# Design review: a nanobody against a DUF4242 domain-containing protein

Target, a DUF4242 domain-containing protein: MAERDAALPPDACVAPSNGTPPDEEDAMYVVVHHKILNPETAFPRGQALIDGTGAPDGTRVLQFYPHVDGSVVTCLWETNSVADVQAFADATLGDASVNVCYEVDTEKAFADPPAGLRPKSAPDA

Starting nanobody, numbered sequentially along the chain: QVQLVESGGGLVQPGGSLRLSCAASGFIFSWFGMNWVRQPPGKGLEWVSGILAFSGTKTYADSVEGRFTIIRDNDKKMVYLQMTSLKTEDTAVYYCARYLGSGDESALDHEGQGTQVTVSS

This is the structural model for those sequences.
């Protein structure tokens, strides 16, 4: 029955990963602003960004801040290079988003953990 | 693990009504447009209805428009198909499916066992 071959590989073929942390000597933080052109396509594609599927080694998303209407998303990434995040986001989201990345100035930046947001660790089960 | 569990099928007479349910788990439900597809006996899958995740826009195949209504409840992670004025041609196994954002082999991912609807006098 063709419906059941709806593209999902066997359970063991692809496991979600949260990405790997970068090497400490090369580590940097990158902010990504996503202008979401079509949230109906961008958000399903974005699961791969959150899971780290296809991410370069050392490149992973740490924080995810979607606008309430899905039109804009801002993310914080840990990575070895800005170009790695830019390329991964562009390839994953394709024509559904315009993505702009910049490196964070860690000497001037600060962050407190927000109390009202859920941790990344698990999808909504 | 993504799960989609359909229920509510059964045997009904032409002109009758049924409401199908789909319980979703293992993914962020509010991110995905949801759809119903069906497989009539001895035939391939055909798309029945969809509801978008952000706009809430509902769409229907010509053959069911005016008779079927798709409904989603994000709080309960449920999708429903309210079917009225059923015809023998509506006999099929019905599946719910996620819209995956662009066509890989298909744009829709249906993993459930389905629920049988049989319309017969």
């Amino acid at each position: 029955m063709a419906e059941r071959d709806a593209a999902l590989p066997p359970d063991a073929c692809v496991a979600p990963s949260n990405g790997t942390p970068p090497d400490e000597e090369d580590a940097m933080y990158v902010v990504v602003h996503h202008k979401i052109l079509n949230p109906e396509t961008a958000f399903p594609r974005g699961q791969a960004l959150i899971d780290g599927t296809g991410a370069p080694d050392g490149t992973r998303v740490l924080q995810f801040y979607p606008h309430v209407d899905g039109s804009v998303v801002t993310c914080l990434w840990e990575t070895n290079s800005v170009a790695d995040v830019q390329a991964f986001a562009d390839a994953t989201l394709g024509d559904a988003s315009v993505n702009v990345c910049y490196e964070v100035d860690t000497e001037k930046a600060f962050a407190d953990p927000p109390a009202g947001l859920r941790p990344k660790s698990a999808p909504d089960a | 693990q993504v799960q989609l569990v359909e229920s509510g099928g059964g045997l009904v007479q032409p002109g009758g009504s049924l409401r199908l349910s789909c319980a979703a788990s293992g993914f962020i439900f509010s991110w995905f447009g949801m759809n119903w597809v069906r497989q009539p006996p001895g035939k391939g899958l055909e798309w029945v209805s969809g509801i978008l995740a952000f706009s809430g826009t509902k769409t229907y195949a010509d053959s069911v428009e005016g008779r079927f209504t798709i409904i989603r409840d994000n709080d309960k992670k449920m999708v429903y198909l309210q079917m009225t004025s059923l015809k023998t041609e509506d006999t099929a196994v019905y599946y719910c499916a996620r819209y995956l954002g662009s066509g890989d082999e298909s744009a829709l991912d249906h993993e459930g066992q389905g629920t049988q609807v049989t319309v017969s006098s």

All structures and binding outcomes here are computed estimates, untested by experiment.

## L100N

The binder's L100, in CDR3, only grazes target residues P44 and R45. According to the structural model, L100N sharply decreases binding, so the starting design remains the incumbent. The candidate cannot be placed reliably on the target, and the leucine's faint contacts do not explain so large a loss.

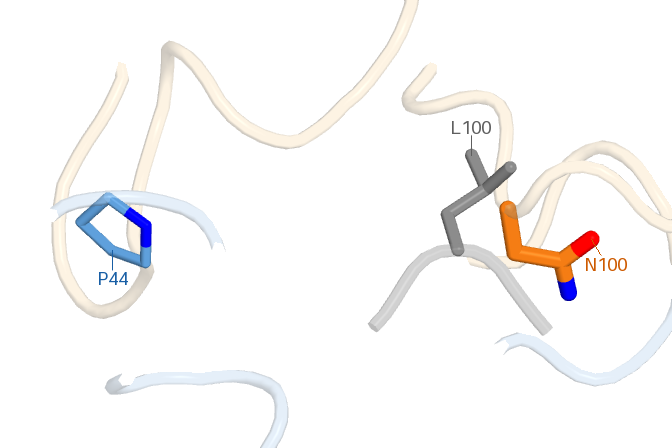
L100N beside target P44, with the old side chain gray, the new one orange and the target residue blue. Here and below, any dashes link polar atoms that lie close in one sampled model; the text goes by what most predictions agree on, which may be fewer bonds.

## F54Y

In CDR2, F54 rests against target P39, E40, F43 and G70, and its backbone hydrogen-bonds to E40. The F54Y form is predicted to perform worse than the incumbent. Tyrosine keeps these contacts and reaches target D69, but the binder shifts, and its K77 gains a hydrogen bond to the backbone of target D124. The added hydroxyl may not fit between helix and loop without displacing the binder.

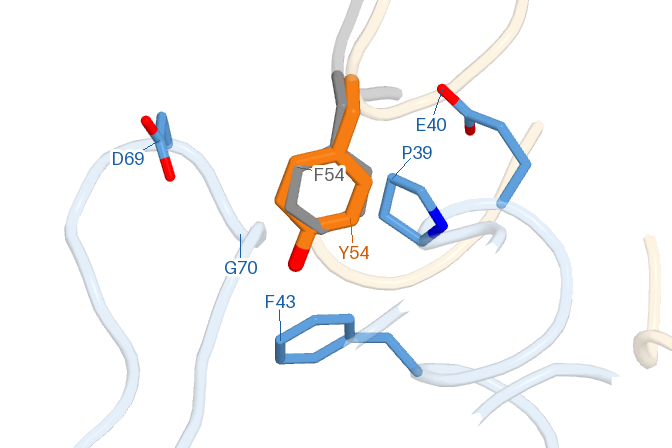
F54Y among target P39, E40, F43, D69 and G70.

## L52Y

L52, also in CDR2, lies against target E40. With L52Y, the binder is expected to hold the target about as firmly, and the change is not kept. Tyrosine meets the same glutamate, while binder W31 loses contact with target Q47. The larger ring apparently finds nothing more to engage.

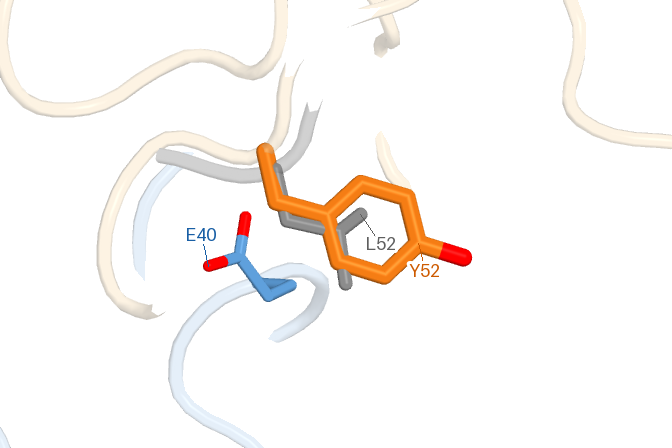
L52Y next to target E40.

## Y99Q

Y99, at the start of CDR3, sits against T41 in a target helix. The predicted verdict on Y99Q is an impaired binder. Glutamine only brushes target P44, the binder shifts, and the backbone hydrogen bond from its G101 to target R45 disappears. The aromatic ring probably helps prop CDR3 in position.

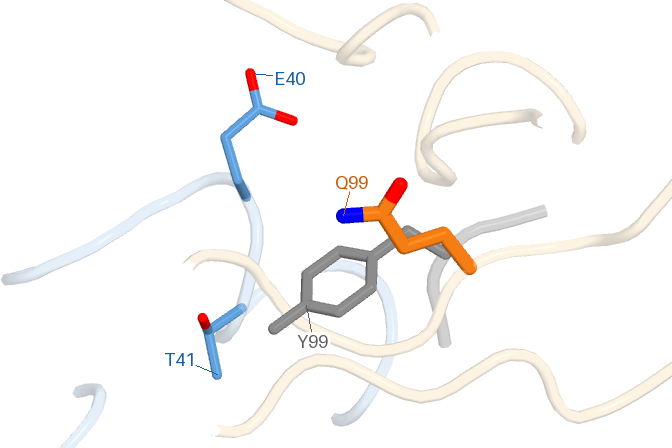
Y99Q with target E40 and T41.

## G103D

G103, further along CDR3, has no consistent contact with the target. Modelled binding after G103D is better than that of the incumbent, and the change is carried forward. The aspartate has no steady partner in this candidate either, so direct contacts do not explain the gain. Replacing glycine may stiffen the loop, or the charge may attract the target from a distance.

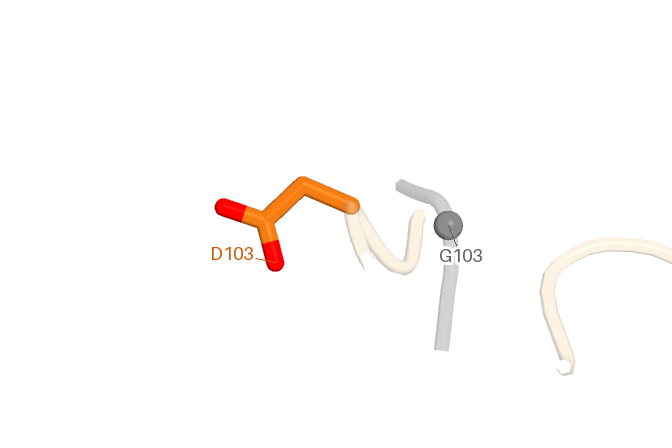
G103D, with no target residue close enough to be drawn.

## L100D

In the new incumbent, L100 still just skims target P44 and R45. The model indicates that L100D leaves binding essentially unaffected, so leucine stays. Aspartate touches the same residues just as lightly. Binder Y99 gains a hydrogen bond to target T41, while binder K77 no longer rests on target D124. A hydrophobic side chain seems dispensable here in this background.

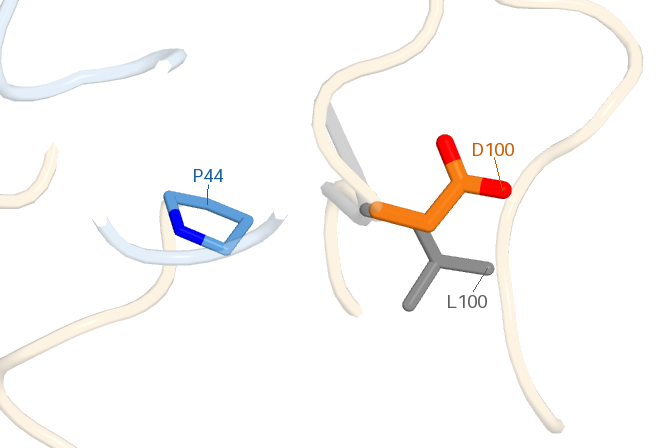
L100D beside target P44.

## F54Y on the G103D background

The incumbent's F54 contacts target P39, E40 and F43 and retains its backbone hydrogen bond to E40. The F54Y form is predicted to perform far worse than the incumbent. No dependable bound arrangement emerges, so there are no new contacts to interpret. Tyrosine has now fallen short in two backgrounds, suggesting that this site accommodates its hydroxyl poorly.

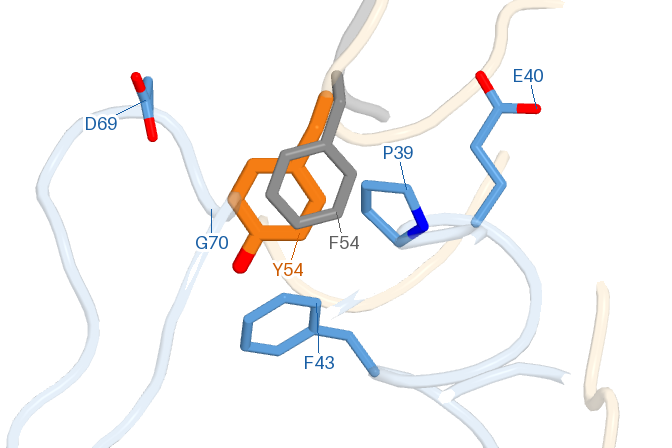
F54Y with target P39, E40, F43, D69 and G70.

## G33A

G33, in CDR1, makes no lasting contact with the target. With G33A, the binder is expected to hold on about as firmly, and glycine is retained. Alanine lightly touches target E40. Binder I28 gains contact and a backbone hydrogen bond with target Q47, while binder S55 loses its backbone bond to E40. These effects may cancel.

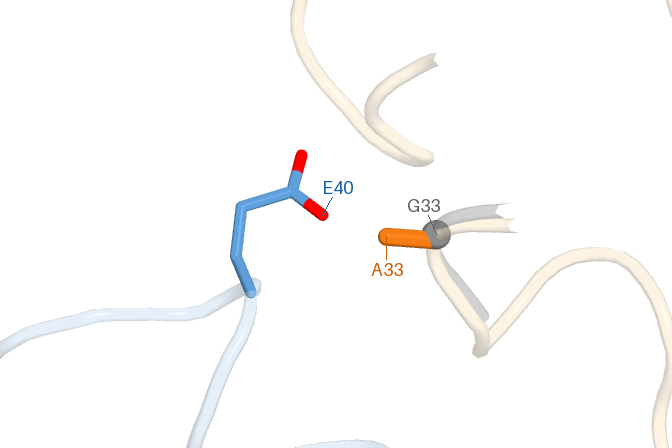
G33A near target E40.

## A53N/F54E

Binder A53 and F54 both hydrogen-bond to target E40 through their backbones, and the F54 ring covers target P39, E40 and F43. For A53N/F54E, the computed verdict is a weaker binder.

Both backbone bonds survive, and N53 adds contact with E40 and a hydrogen bond to the P39 backbone. E54, however, packs against P39 alone, and binder I28 leaves target P123. Losing the ring is a plausible cause, though the two changes are not tested separately.

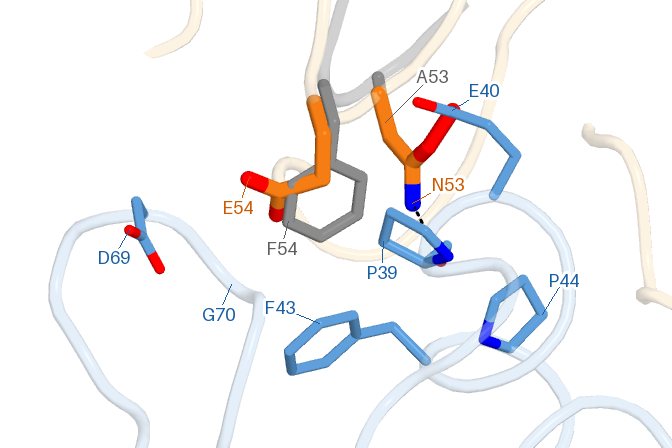
A53N/F54E among target P39, E40, F43, P44, D69 and G70.

## I28T

I28, in CDR1, leans on P123 near the target's C-terminus. According to the model, I28T greatly decreases binding. The candidate has no reliable placement on the target. Threonine is smaller and more polar than isoleucine, so it may remove hydrophobic support that this loop needs.

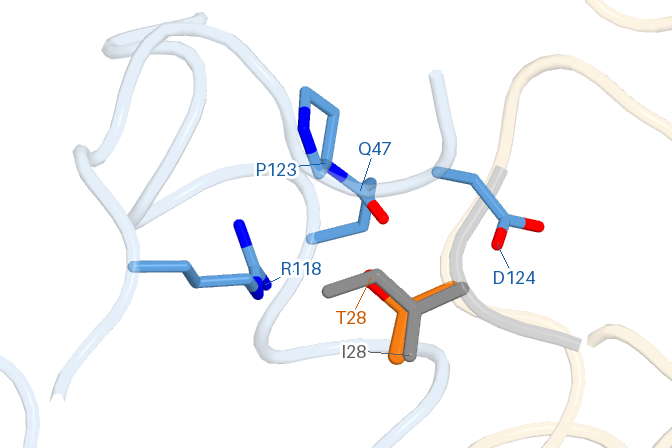
I28T, laid onto the earlier design's pose, with target Q47, R118, P123 and D124.

## F27I

The neighboring binder residue, F27, makes only glancing contact with target D124. The F27I form is predicted to perform on a par with the incumbent and is not adopted. Isoleucine has no steady target partner, while binder Y99 gains a hydrogen bond to target T41. This ring appears to contribute little to the interface.

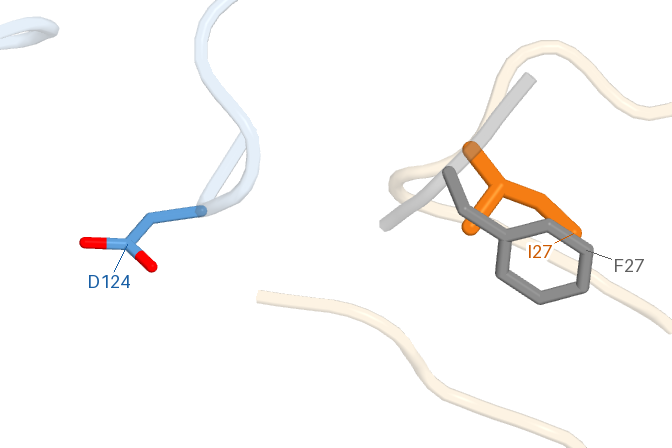
F27I near target D124.

## W31F

W31, in CDR1, sits on a largely hydrophobic patch formed by target F43, Q47, I50 and F64. With W31F, the binder is predicted to hold the target more firmly, and this candidate becomes the incumbent.

Phenylalanine keeps F43, I50 and F64 but gives up Q47. Binder I28 and F32 now contact that glutamine, and I28 adds a backbone hydrogen bond to it. The smaller ring probably covers the hydrophobic patch while letting its neighbors settle closer.

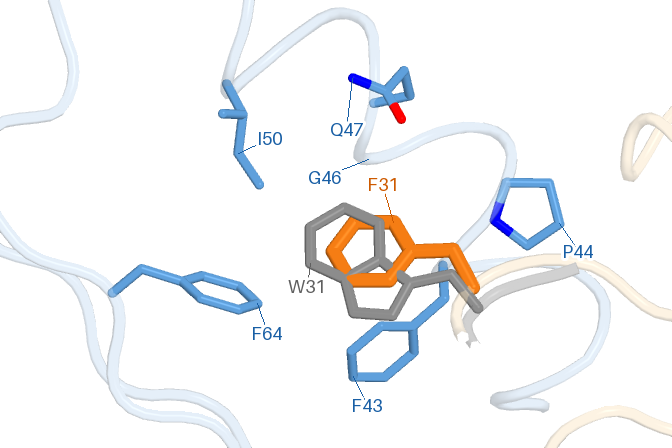
W31F among target F43, P44, G46, Q47, I50 and F64.

## A53L

Binder A53 engages the target through a backbone hydrogen bond to E40. The modelled verdict on A53L is an equivalent binder, so alanine stays. Leucine keeps the bond and reaches target F43. Binder I28 also picks up target I50, and binder F31 picks up target G46 and Q47. Meanwhile, E40 loses its packing with binder F54 and its bond to the S55 backbone, which may offset those gains.

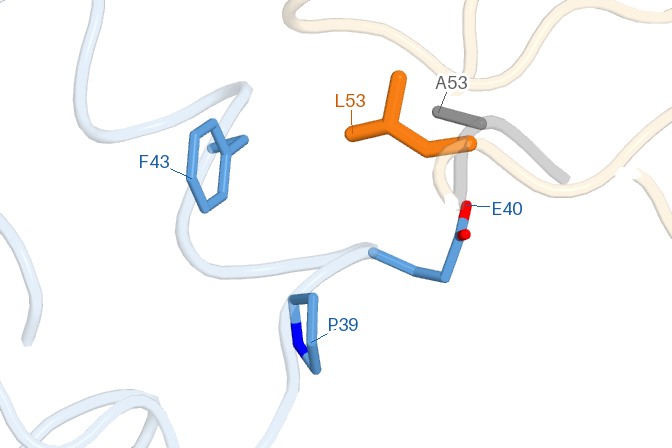
A53L beside target P39, E40 and F43.

## G26V/L100N

Both binder positions are peripheral: G26 in CDR1 grazes target D124, and L100 in CDR3 grazes target P44 and R45. Predicted binding after G26V/L100N is better than that of the incumbent, and both changes are carried forward.

V26 has no consistent target contact and N100 touches the same residues as faintly as leucine did, so contacts do not explain the gain, and neither change can take the credit alone. L100N by itself is strongly unfavorable in the modelled starting design, which suggests that its effect depends on the surrounding sequence.

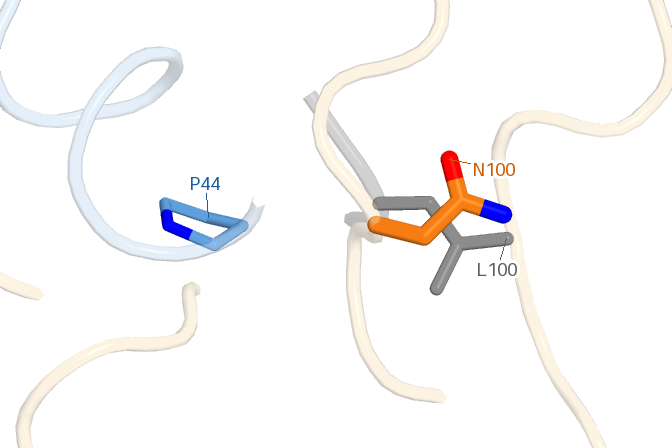
L100N next to target P44.

## L52K

Binder L52 still rests against target E40. In the structural model, L52K leaves binding about the same, and the incumbent stands. Lysine lies along the glutamate without forming a salt bridge, despite their opposite charges. Since leucine, tyrosine and lysine fare alike, this position seems to supply contact surface with little chemical preference.

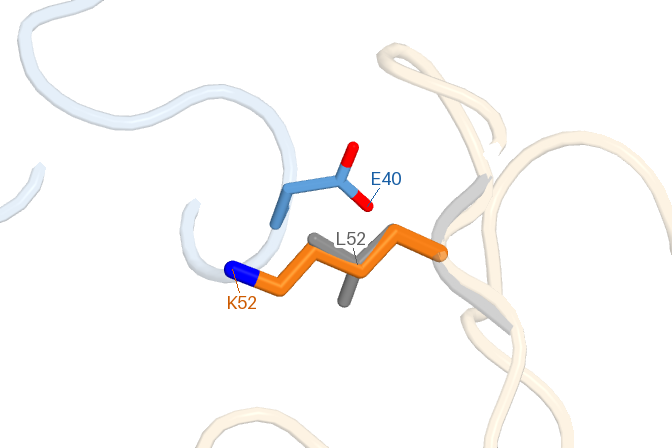
L52K beside target E40, with the old binder laid onto the new pose.

## F32T/F54H

Binder F32 covers target P44 and Q47, while binder F54 contacts target P39, E40, F43 and G70. The F32T/F54H form is computed to perform far worse than the incumbent. The binder docks differently, with T32 scarcely reaching P44 and H54 keeping only its contact and backbone bond with E40. Replacing both phenyl rings with smaller, more polar groups probably strips too much hydrophobic contact from the helix, though each change's share is unknown.

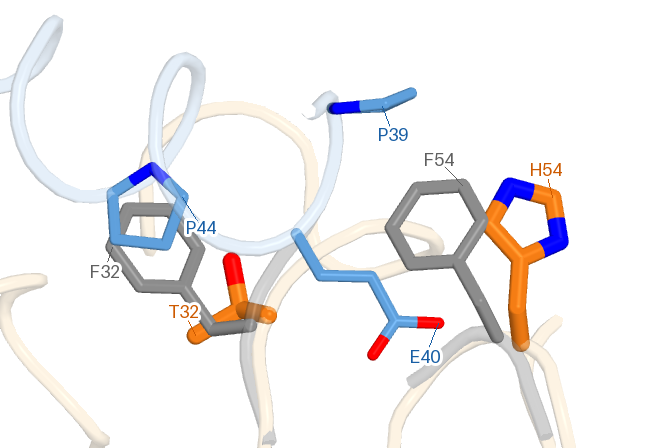
F32T/F54H with target P39, E40 and P44, the old binder laid onto the new pose.

## F31V/F54E

Binder F31 lies on target F43, I50 and F64, and binder F54 on target P39, E40, F43 and G70. With F31V/F54E, the binder is expected to hold the target much less firmly, and neither change is kept.

V31 reaches only F43. E54 retains P39, E40 and the backbone bond, but brings its negative charge close to that of E40. Binder I28 trades target Q47 for F64, binder L52 leaves E40, and binder K77 gains a salt bridge with target D124. Lost aromatic packing and charge repulsion may both contribute.

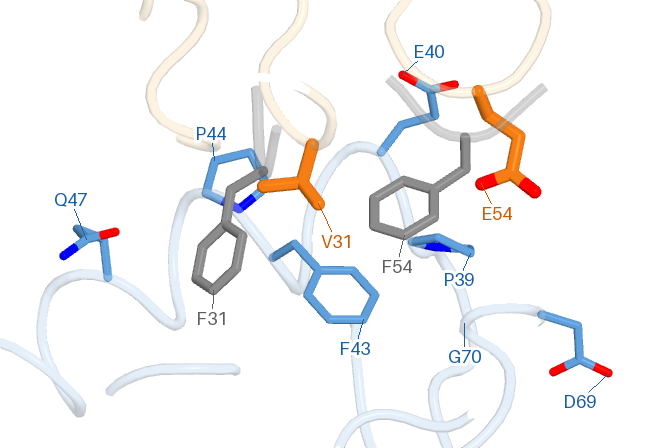
F31V/F54E among target P39, E40, F43, P44, Q47, D69 and G70.

## G26V/W31F/L100N/G103D

The best design overall carries these four changes and is predicted to bind far better than the starting nanobody, with a confidently modelled interface.

Final sequence: QVQLVESGGGLVQPGGSLRLSCAASVFIFSFFGMNWVRQPPGKGLEWVSGILAFSGTKTYADSVEGRFTIIRDNDKKMVYLQMTSLKTEDTAVYYCARYNGSDDESALDHEGQGTQVTVSS

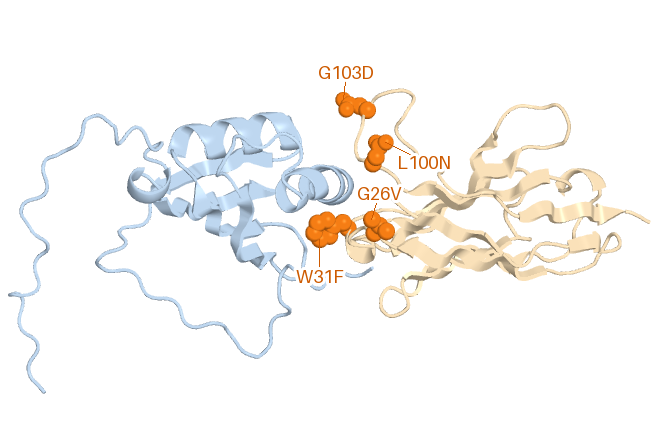
The whole final complex, with the target pale blue, the binder pale orange and the side chains that differ from the start as orange spheres.

## What the predictions favor

The predictions favor aromatic side chains along the target's helical stretch from P39 to I50. Phenylalanine is preferred to tryptophan at binder position 31, against target F43, I50 and F64, and to tyrosine at 54, against target P39, E40, F43 and G70. Binder F32 covers target P44 and Q47, binder Y99 meets target E40 and T41, and the binder's hydrophobic I28 rests on target Q47 and I50.

The favored loop geometry also preserves hydrogen bonds from the binder's backbone to the target: I28 to Q47, F29 to D124, positions 53 to 55 to E40, and G101 to R45. Binder K77 holds the target's tail at D124 and A125. Aspartate is preferred to glycine at 103, where the final model shows a salt bridge with target R45, although the like-charged target D95 is close.

Binder positions 27, 33, 52 and 53 tolerate the single changes tried without predicted benefit, and position 100 appears to depend on context. The predictions argue against threonine at 28, glutamine at 99, a hydroxyl on the ring at 54, and combinations that exchange the phenylalanines at 31, 32 or 54 for small, polar or acidic residues.